Side-chain edits in a nanobody designed against YoeB

The target was the endoribonuclease YoeB from Oribacterium sinus.

Target sequence: MYELKFTKQASKDYKKALQSNLKDIFEKILDELEQNPYQPPTEKLLGYPIPTFSKRVNIKHRIVYNVDNENNVVKILSMWSHYETI

Starting nanobody, numbered sequentially like the target: QVQLQESGGGLVQAGGSLRLSCAASGRIDGIIMMGWYRQAPGKERELVATIFGEGIIYYADSVRGRFTIARDNAKNTVYLQMNSLNPEDTAVYYCNAIALDEEEDEIGRYWGQGTQVTVSS

A model of the two together, with the target as the first chain:
């Protein structure tokens, strides 16, 4: 099981998510990340110094996170990222 | 490291009340959110209630009007007053916090060990 950590931006995003109609899907995804951050579907993002991924919440939002397997930590970088291109 | 300790669970008859407490300890620089989740046997863990640092409160629809969350900021303690309990409320109740760990300078999601609430018919 992985511990979840959050950037300051991700903690602000989390508050927004809990106050939205998307709260249940955000919580489900966070629970999945605690169990297995590699569970499909997920997209690996290139150009990061450690393995970094994106999980889609819906057509507008995604959760961006990296994985530290040495410490079993998933760090959430953002949770309210918008797709600017649909 | 942030640590959460729940208390107040037990056996109660339908229509009764219980009050859960959860104290947060450790090297805490700030608590962003505290709340309660529950997990019934064979079910996924679900959000029950959350209180934010600025006092905004959220309740799940299944408990609205019956449960009340409150926070004692001086003691880093959150309470869940559960009234009009029914057998469907039977679950392990977990305290949860999103907090800044002062030693690691990182924000984490932390869980208590859980406390059993059993509502008999």
């Amino acid at each position: 099981m992985y511990e979840l950590k959050f950037t300051k931006q991700a903690s602000k995003d989390y508050k927004k998510a809990l106050q939205s109609n998307l709260k249940d899907i955000f919580e489900k995804i966070l629970d999945e990340l605690e169990q297995n951050p590699y569970q499909p579907p997920t997209e690996k993002l290139l150009g990061y110094p450690i393995p970094t991924f994106s999980k889609r919440v819906n057509i507008k939002h995604r959760i961006v996170y990296n994985v530290d397997n040495e410490n079993n930590v998933v760090k959430i970088l953002s949770m309210w990222s918008h797709y600017e291109t649909i | 490291q942030v640590q959460l300790q729940e208390s107040g669970g037990g056996l109660v008859q339908a229509g009764g009340s219980l009050r859960l407490s959860c104290a947060a300890s450790g090297r805490i620089d700030g608590i962003i959110m505290m709340g309660w989740y529950r997990q019934a046997p064979g079910k996924e863990r679900e959000l029950v209630a959350t209180i934010f640092g600025e006092g905004i409160i959220y309740y799940a629809d299944s408990v609205r009007g019956r449960f009340t969350i409150a926070r004692d900021n001086a003691k880093n303690t959150v309470y869940l007053q559960m009234n009009s309990l029914n057998p469907e409320d039977t679950a392990v109740y977990y305290c949860n916090a999103i907090a800044l760990d002062e030693e690691e300078d990182e924000i984490g999601r932390y869980w208590g060990q859980g406390t059993q609430v059993t509502v008999s018919s």

Nothing was assayed, and every structure and effect on binding described here was predicted by a model.

The first variant of the nanobody was Y58G/I98K. In CDR2, Y58 had rested against target K23 and hydrogen-bonded to it, while I98 in CDR3 lay against target Y14. Computed against the starting design, which served as the reference, the pair was negative for binding. The model could not place the variant reliably. Glycine removed a contacting ring and lysine brought charge to a hydrophobic contact, either of which could have been responsible.

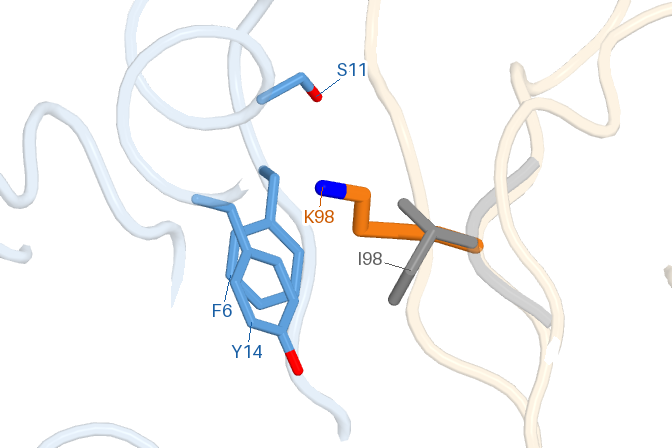
I98K with target F6, S11 and Y14, showing the old side chain in gray, the new one in orange and target residues in blue. Here and below, any dashes link polar atoms that lie close in one sampled model; a bond that most other predictions lack is treated as absent in the text.

In I32Y/E54Y/Y110N, the replaced residues had grazed target S11 (I32, CDR1), formed a salt bridge with target K15 (E54, CDR2) and hydrogen-bonded to target K5 (Y110, CDR3). Applied to this binder, the edits were predicted to be strongly detrimental. No dependable complex emerged. Losing the acid beside K15 was one plausible cause.

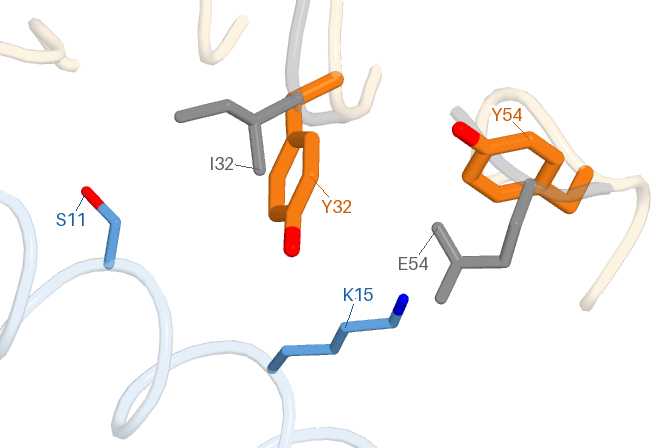
I32Y and E54Y with target S11 and K15.

Y58V/I107Y/R109L changed the contact with target K23 and two CDR3 residues. The backbones of I107 and R109 had hydrogen-bonded to the target's strand at F6 and L4, respectively. I107 also touched target F6, K8 and S11, while R109 touched L4 and F6, hydrogen-bonded to Y14 and formed salt bridges with E27, D31 and E34. Carrying these edits, the binder was probably much stronger, and it became the reference.

Both backbone bonds survived, with Y107 against target F6 and K8 and L109 against L4. V58 met target L18, Q19 and K23. Binder Y37 gained a hydrogen bond to target Y14, and binder D101 and E106 formed salt bridges with target K5, although Y110 and W111 lost their hydrogen bonds. The arginine's salt bridges were thus dispensable in this combination, perhaps because leucine suited the nonpolar L4 without the cost of burying a charge.

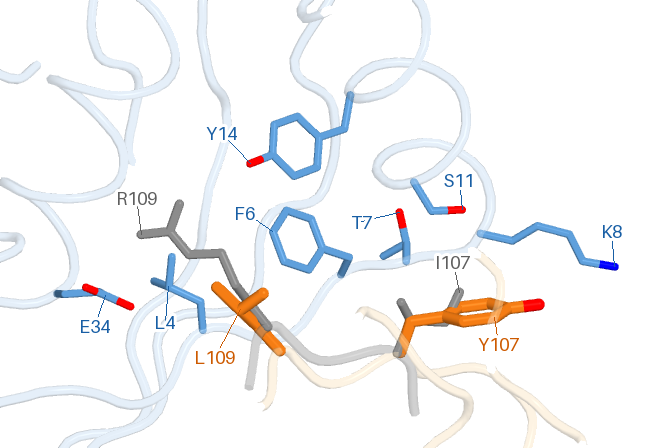
I107Y and R109L with target L4, F6, K8, S11, Y14 and E34.

Y107P/L109V replaced both residues whose backbones paired with target F6 and L4. According to the model, it likely diminished binding greatly, leaving no trustworthy arrangement of the two chains. Proline lacks an amide hydrogen and fits poorly in a strand, so it may have disrupted the pairing.

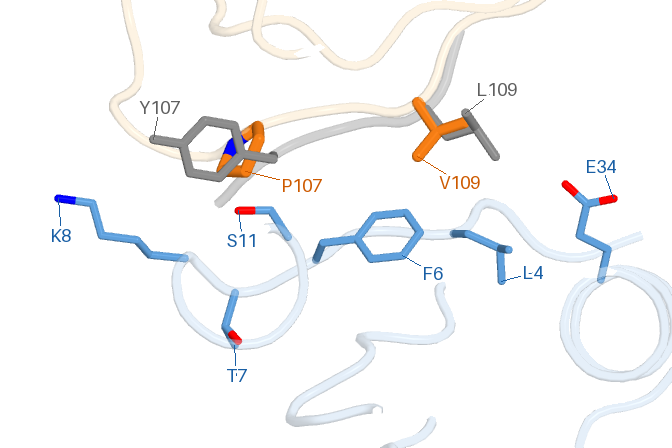
Y107P and L109V with target L4, F6, K8 and S11.

I32L/M33G/Y107N altered a marginal contact with target S11, the CDR1 methionine lying on target Y14 and L18, and the tyrosine beside target F6 and K8. This variant was expected to lose much of its affinity. Its position on the target was uncertain, possibly because glycine and asparagine stripped nonpolar surface from two sites at once.

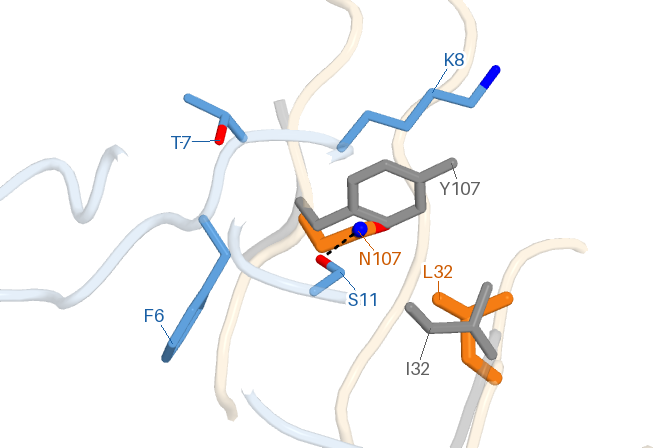
Y107N and I32L with target F6, T7, K8 and S11.

E106D/G108T edited CDR3, where E106 had formed salt bridges with target K5 and K75 and G108 had only brushed target L4. Computed against the reference, the pair was positive for binding and was carried forward. D106 kept both salt bridges, while T108 lay against target E3 and hydrogen-bonded to K5. Binder D61 gained a salt bridge with target K23 and W111 regained its bond to target E34, though M33 left target L18. Threonine favors strands and may have steadied the pairing, but its effect was not isolated.

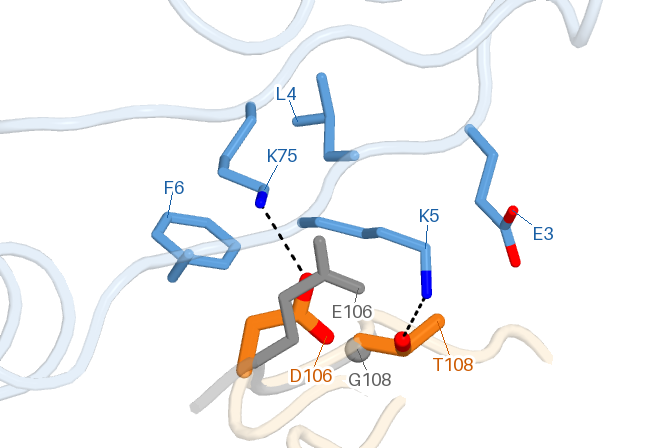
E106D and G108T with target E3, L4, K5, F6 and K75.

In V58M/Y59F/T108V, V58 had touched target L18, Q19 and K23, its CDR2 neighbor Y59 had grazed K23, and T108 had contacted target E3 and K5. These edits were predicted to be detrimental to binding. M58 no longer reached Q19, F59 stayed peripheral, and V108 touched E3 and K5 without a hydrogen bond. Binder T50, I56 and D61 also lost contacts. The missing threonine hydroxyl and a looser CDR2 fit could each have contributed.

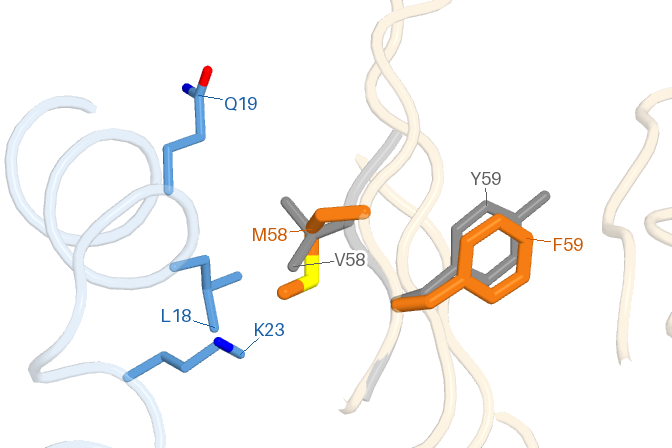
V58M and Y59F with target L18, Q19 and K23.

I56V/D106K/Y107L changed a CDR2 contact with target Q19, the acid bridging target K5 and K75, and the ring now touching target F6, K8 and S11. With these edits, the binder was probably far weaker, and no reliable complex was obtained. A lysine facing two target lysines suggested charge repulsion.

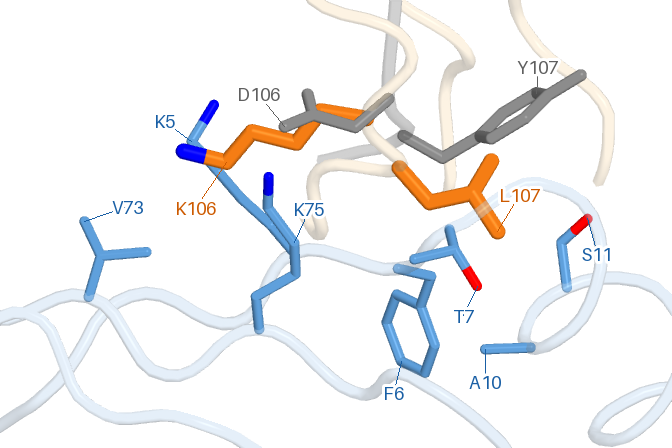
Y107L and D106K with target K5, F6, S11 and K75.

D106E/Y107Q/L109Y replaced that same acid and both residues paired with target F6 and L4. The model indicated that binding likely fell sharply, and it could not settle on a placement. Glutamate had been accommodated at 106 before, so suspicion fell on the polar glutamine or the bulky tyrosine.

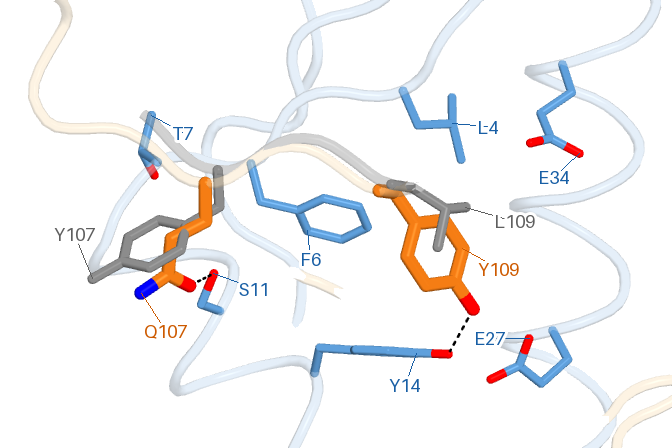
Y107Q and L109Y with target L4, F6, S11, Y14, E27 and E34.

I56T/V58Q/Y107F edited the two CDR2 residues covering target L18, Q19 and K23, along with the tyrosine at target F6, K8 and S11. The variant was expected to lose affinity. T56 touched K15 and Q19, but Q58 missed K23, as did binder D61. F107 kept the backbone bond to F6 while losing its other contact with that residue. Thinner coverage of K23 and F6 may have explained the decline.

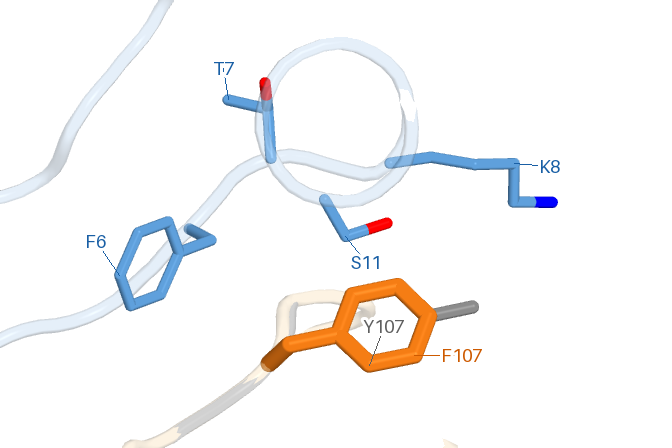
Y107F with target F6, T7, K8 and S11.

In I56L/D101Y/L109P, I56 had touched target Q19, D101 in CDR3 had formed a salt bridge with target K5, and L109 had paired with target L4. The computed effect was strongly negative for binding, with no credible bound structure. Proline again fell within the paired strand and may have broken it, although an acid was also lost.

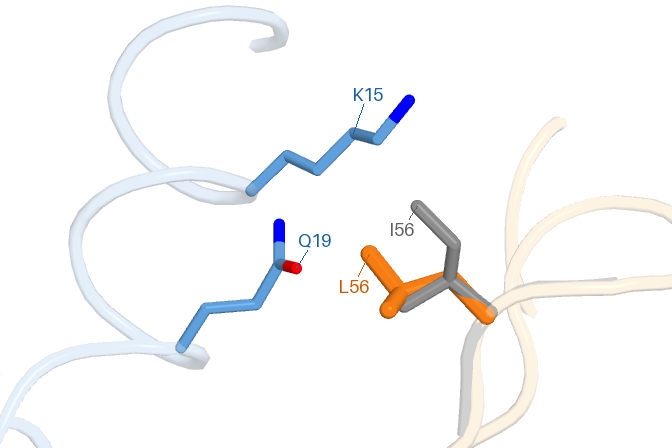
I56L with target K15 and Q19.

I32F/I56D/I98L replaced three isoleucines, which had respectively skimmed target S11, touched Q19, and lain against F6 and Y14. Applied to the reference, the edits were predicted to be beneficial, and they were kept. F32 rested on target S11 and K15, D56 formed a salt bridge with K15, and L98 met F6 and S11. Binder M33 returned to target L18 and E104 bridged to target K5, while T50, D61 and D101 lost contacts. K15 plausibly benefited from having both a ring along its aliphatic stem and another acid near its charge.

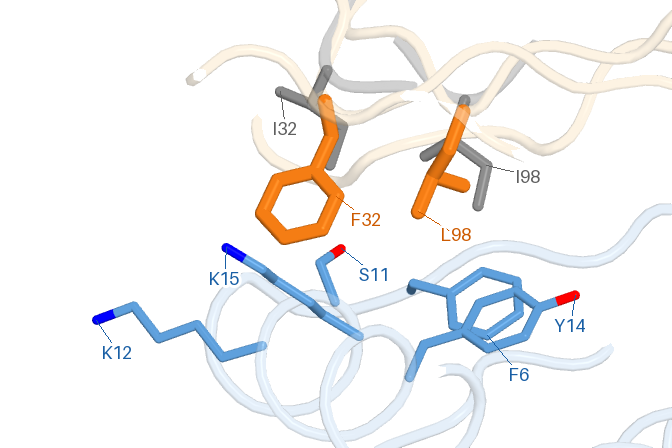
I98L and I32F with target F6, S11, K12, Y14 and K15.

G30D/F52I/L100Q changed two residues without steady target contacts, in CDR1 and CDR3, and the CDR2 ring lying on target K15 and L18. Carrying them, the binder was probably about as strong as the reference, which was retained. I52 kept both contacts, D30 made no steady one, and Q100 just reached target K8. Binder E54 lost its salt bridge and V58 left target Q19. An aliphatic side chain apparently could stand in for the ring at 52.

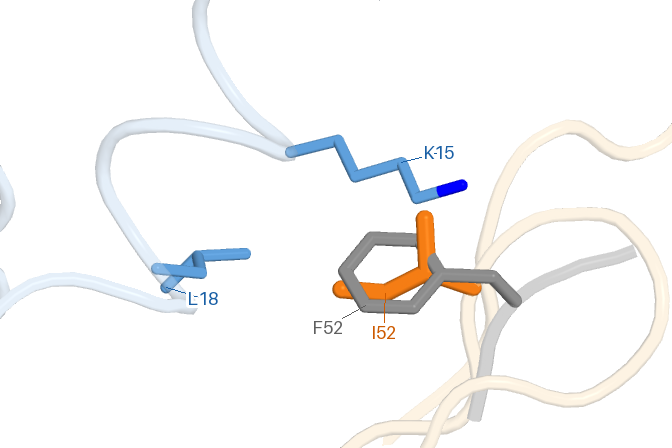
F52I with target K15 and L18.

In T50E/D56F/Y107W, T50 of CDR2 had grazed target L18, D56 had bridged to target K15, and Y107 had paired with target F6 and touched S11. From the model's prediction, the edits likely weakened binding greatly. W107 preserved the tyrosine's contacts, but E50 sat close to the like-charged target E27, and F56 exchanged the salt bridge for contact with target Q19, which V58 lost. The damage therefore seemed mainly electrostatic.

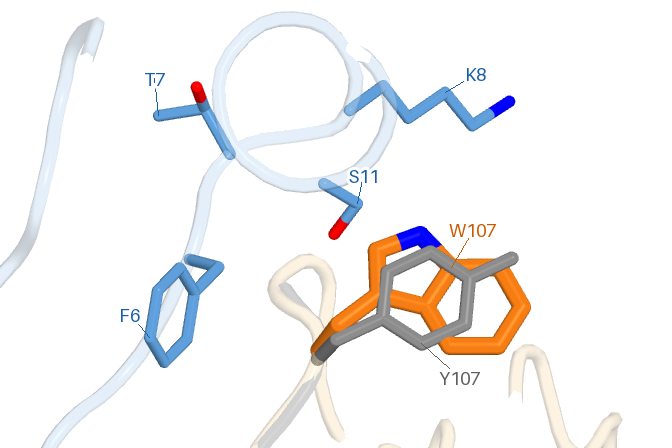
Y107W with target F6, T7, K8 and S11.

F52R/Y107W/L109I altered the ring on target K15 and L18 and both strand-pairing residues. This variant was expected to lose a great deal of affinity, and its binding mode was unresolved. Tryptophan at 107 had allowed a defined complex before, which pointed to arginine beside K15 or to the changed branching at 109.

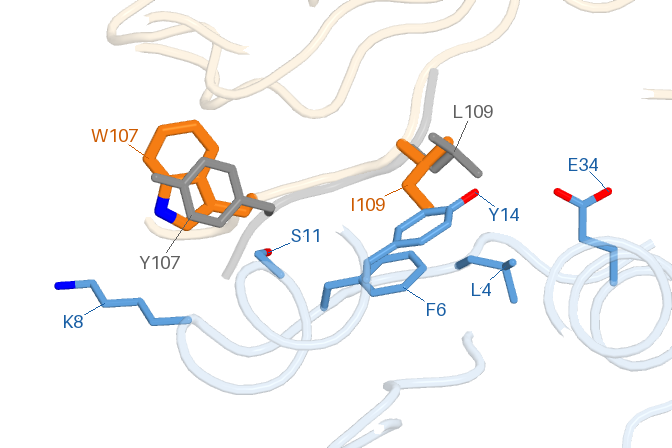
Y107W and L109I with target L4, F6, K8, S11, Y14 and E34.

F52W/L98R enlarged the ring on target K15 and L18 and replaced the leucine against target F6 and S11. Computed against the reference, it was strongly negative for binding and gave no convincing complex. As with I98K, a positive charge entered a largely nonpolar site, though crowding by tryptophan could not be excluded.

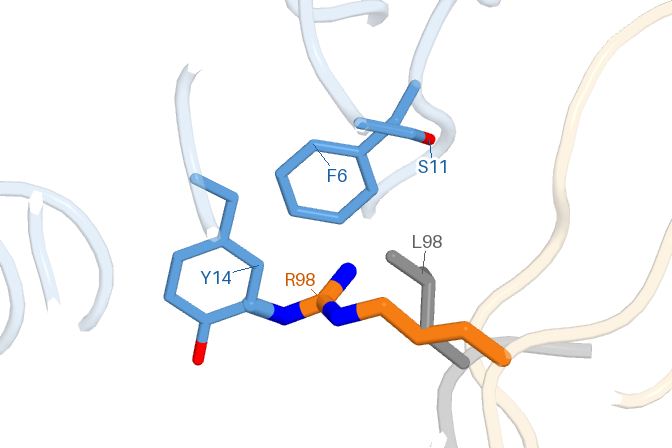
L98R with target F6, S11 and Y14.

The best design overall carried I32F/I56D/Y58V/I98L/E106D/I107Y/G108T/R109L. It had a confidently modelled interface and was predicted to bind far better than the starting nanobody.

Final sequence: QVQLQESGGGLVQAGGSLRLSCAASGRIDGIFMMGWYRQAPGKERELVATIFGEGDIVYADSVRGRFTIARDNAKNTVYLQMNSLNPEDTAVYYCNALALDEEEDDYTLYWGQGTQVTVSS

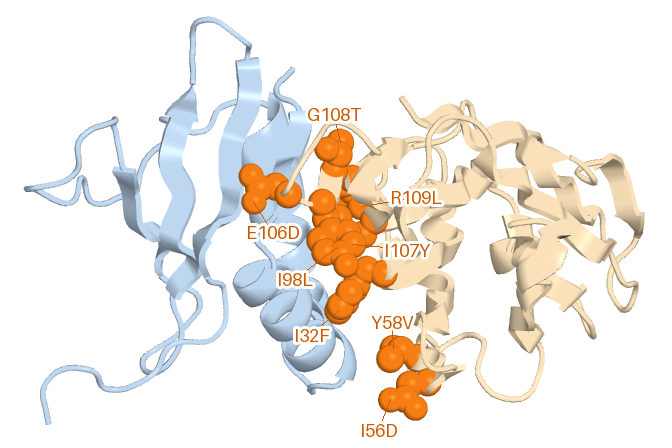
The final complex, with the target in pale blue, the binder in pale orange and side chains that differ from the start as orange spheres.

Because edits always came in groups, preferences at single positions remained inferences. The predictions favored a CDR3 backbone paired with target L4 and F6, carrying tyrosine at 107, threonine at 108 and leucine at 109. They favored nonpolar side chains at binder positions 32, 33, 52, 58 and 98, covering the helical face from target S11 to K23 and the adjoining F6. Acids at binder 54 and 56 suited target K15, and those at 104 and 106 suited K5 and K75. The unedited framework residues Y37, R45 and W111 engaged target E27, D31 and E34. The predictions argued against proline in the paired strand, glycine in place of contacting side chains, positive charge at binder 52, 98 or 106, and an acid at binder 50 beside target E27.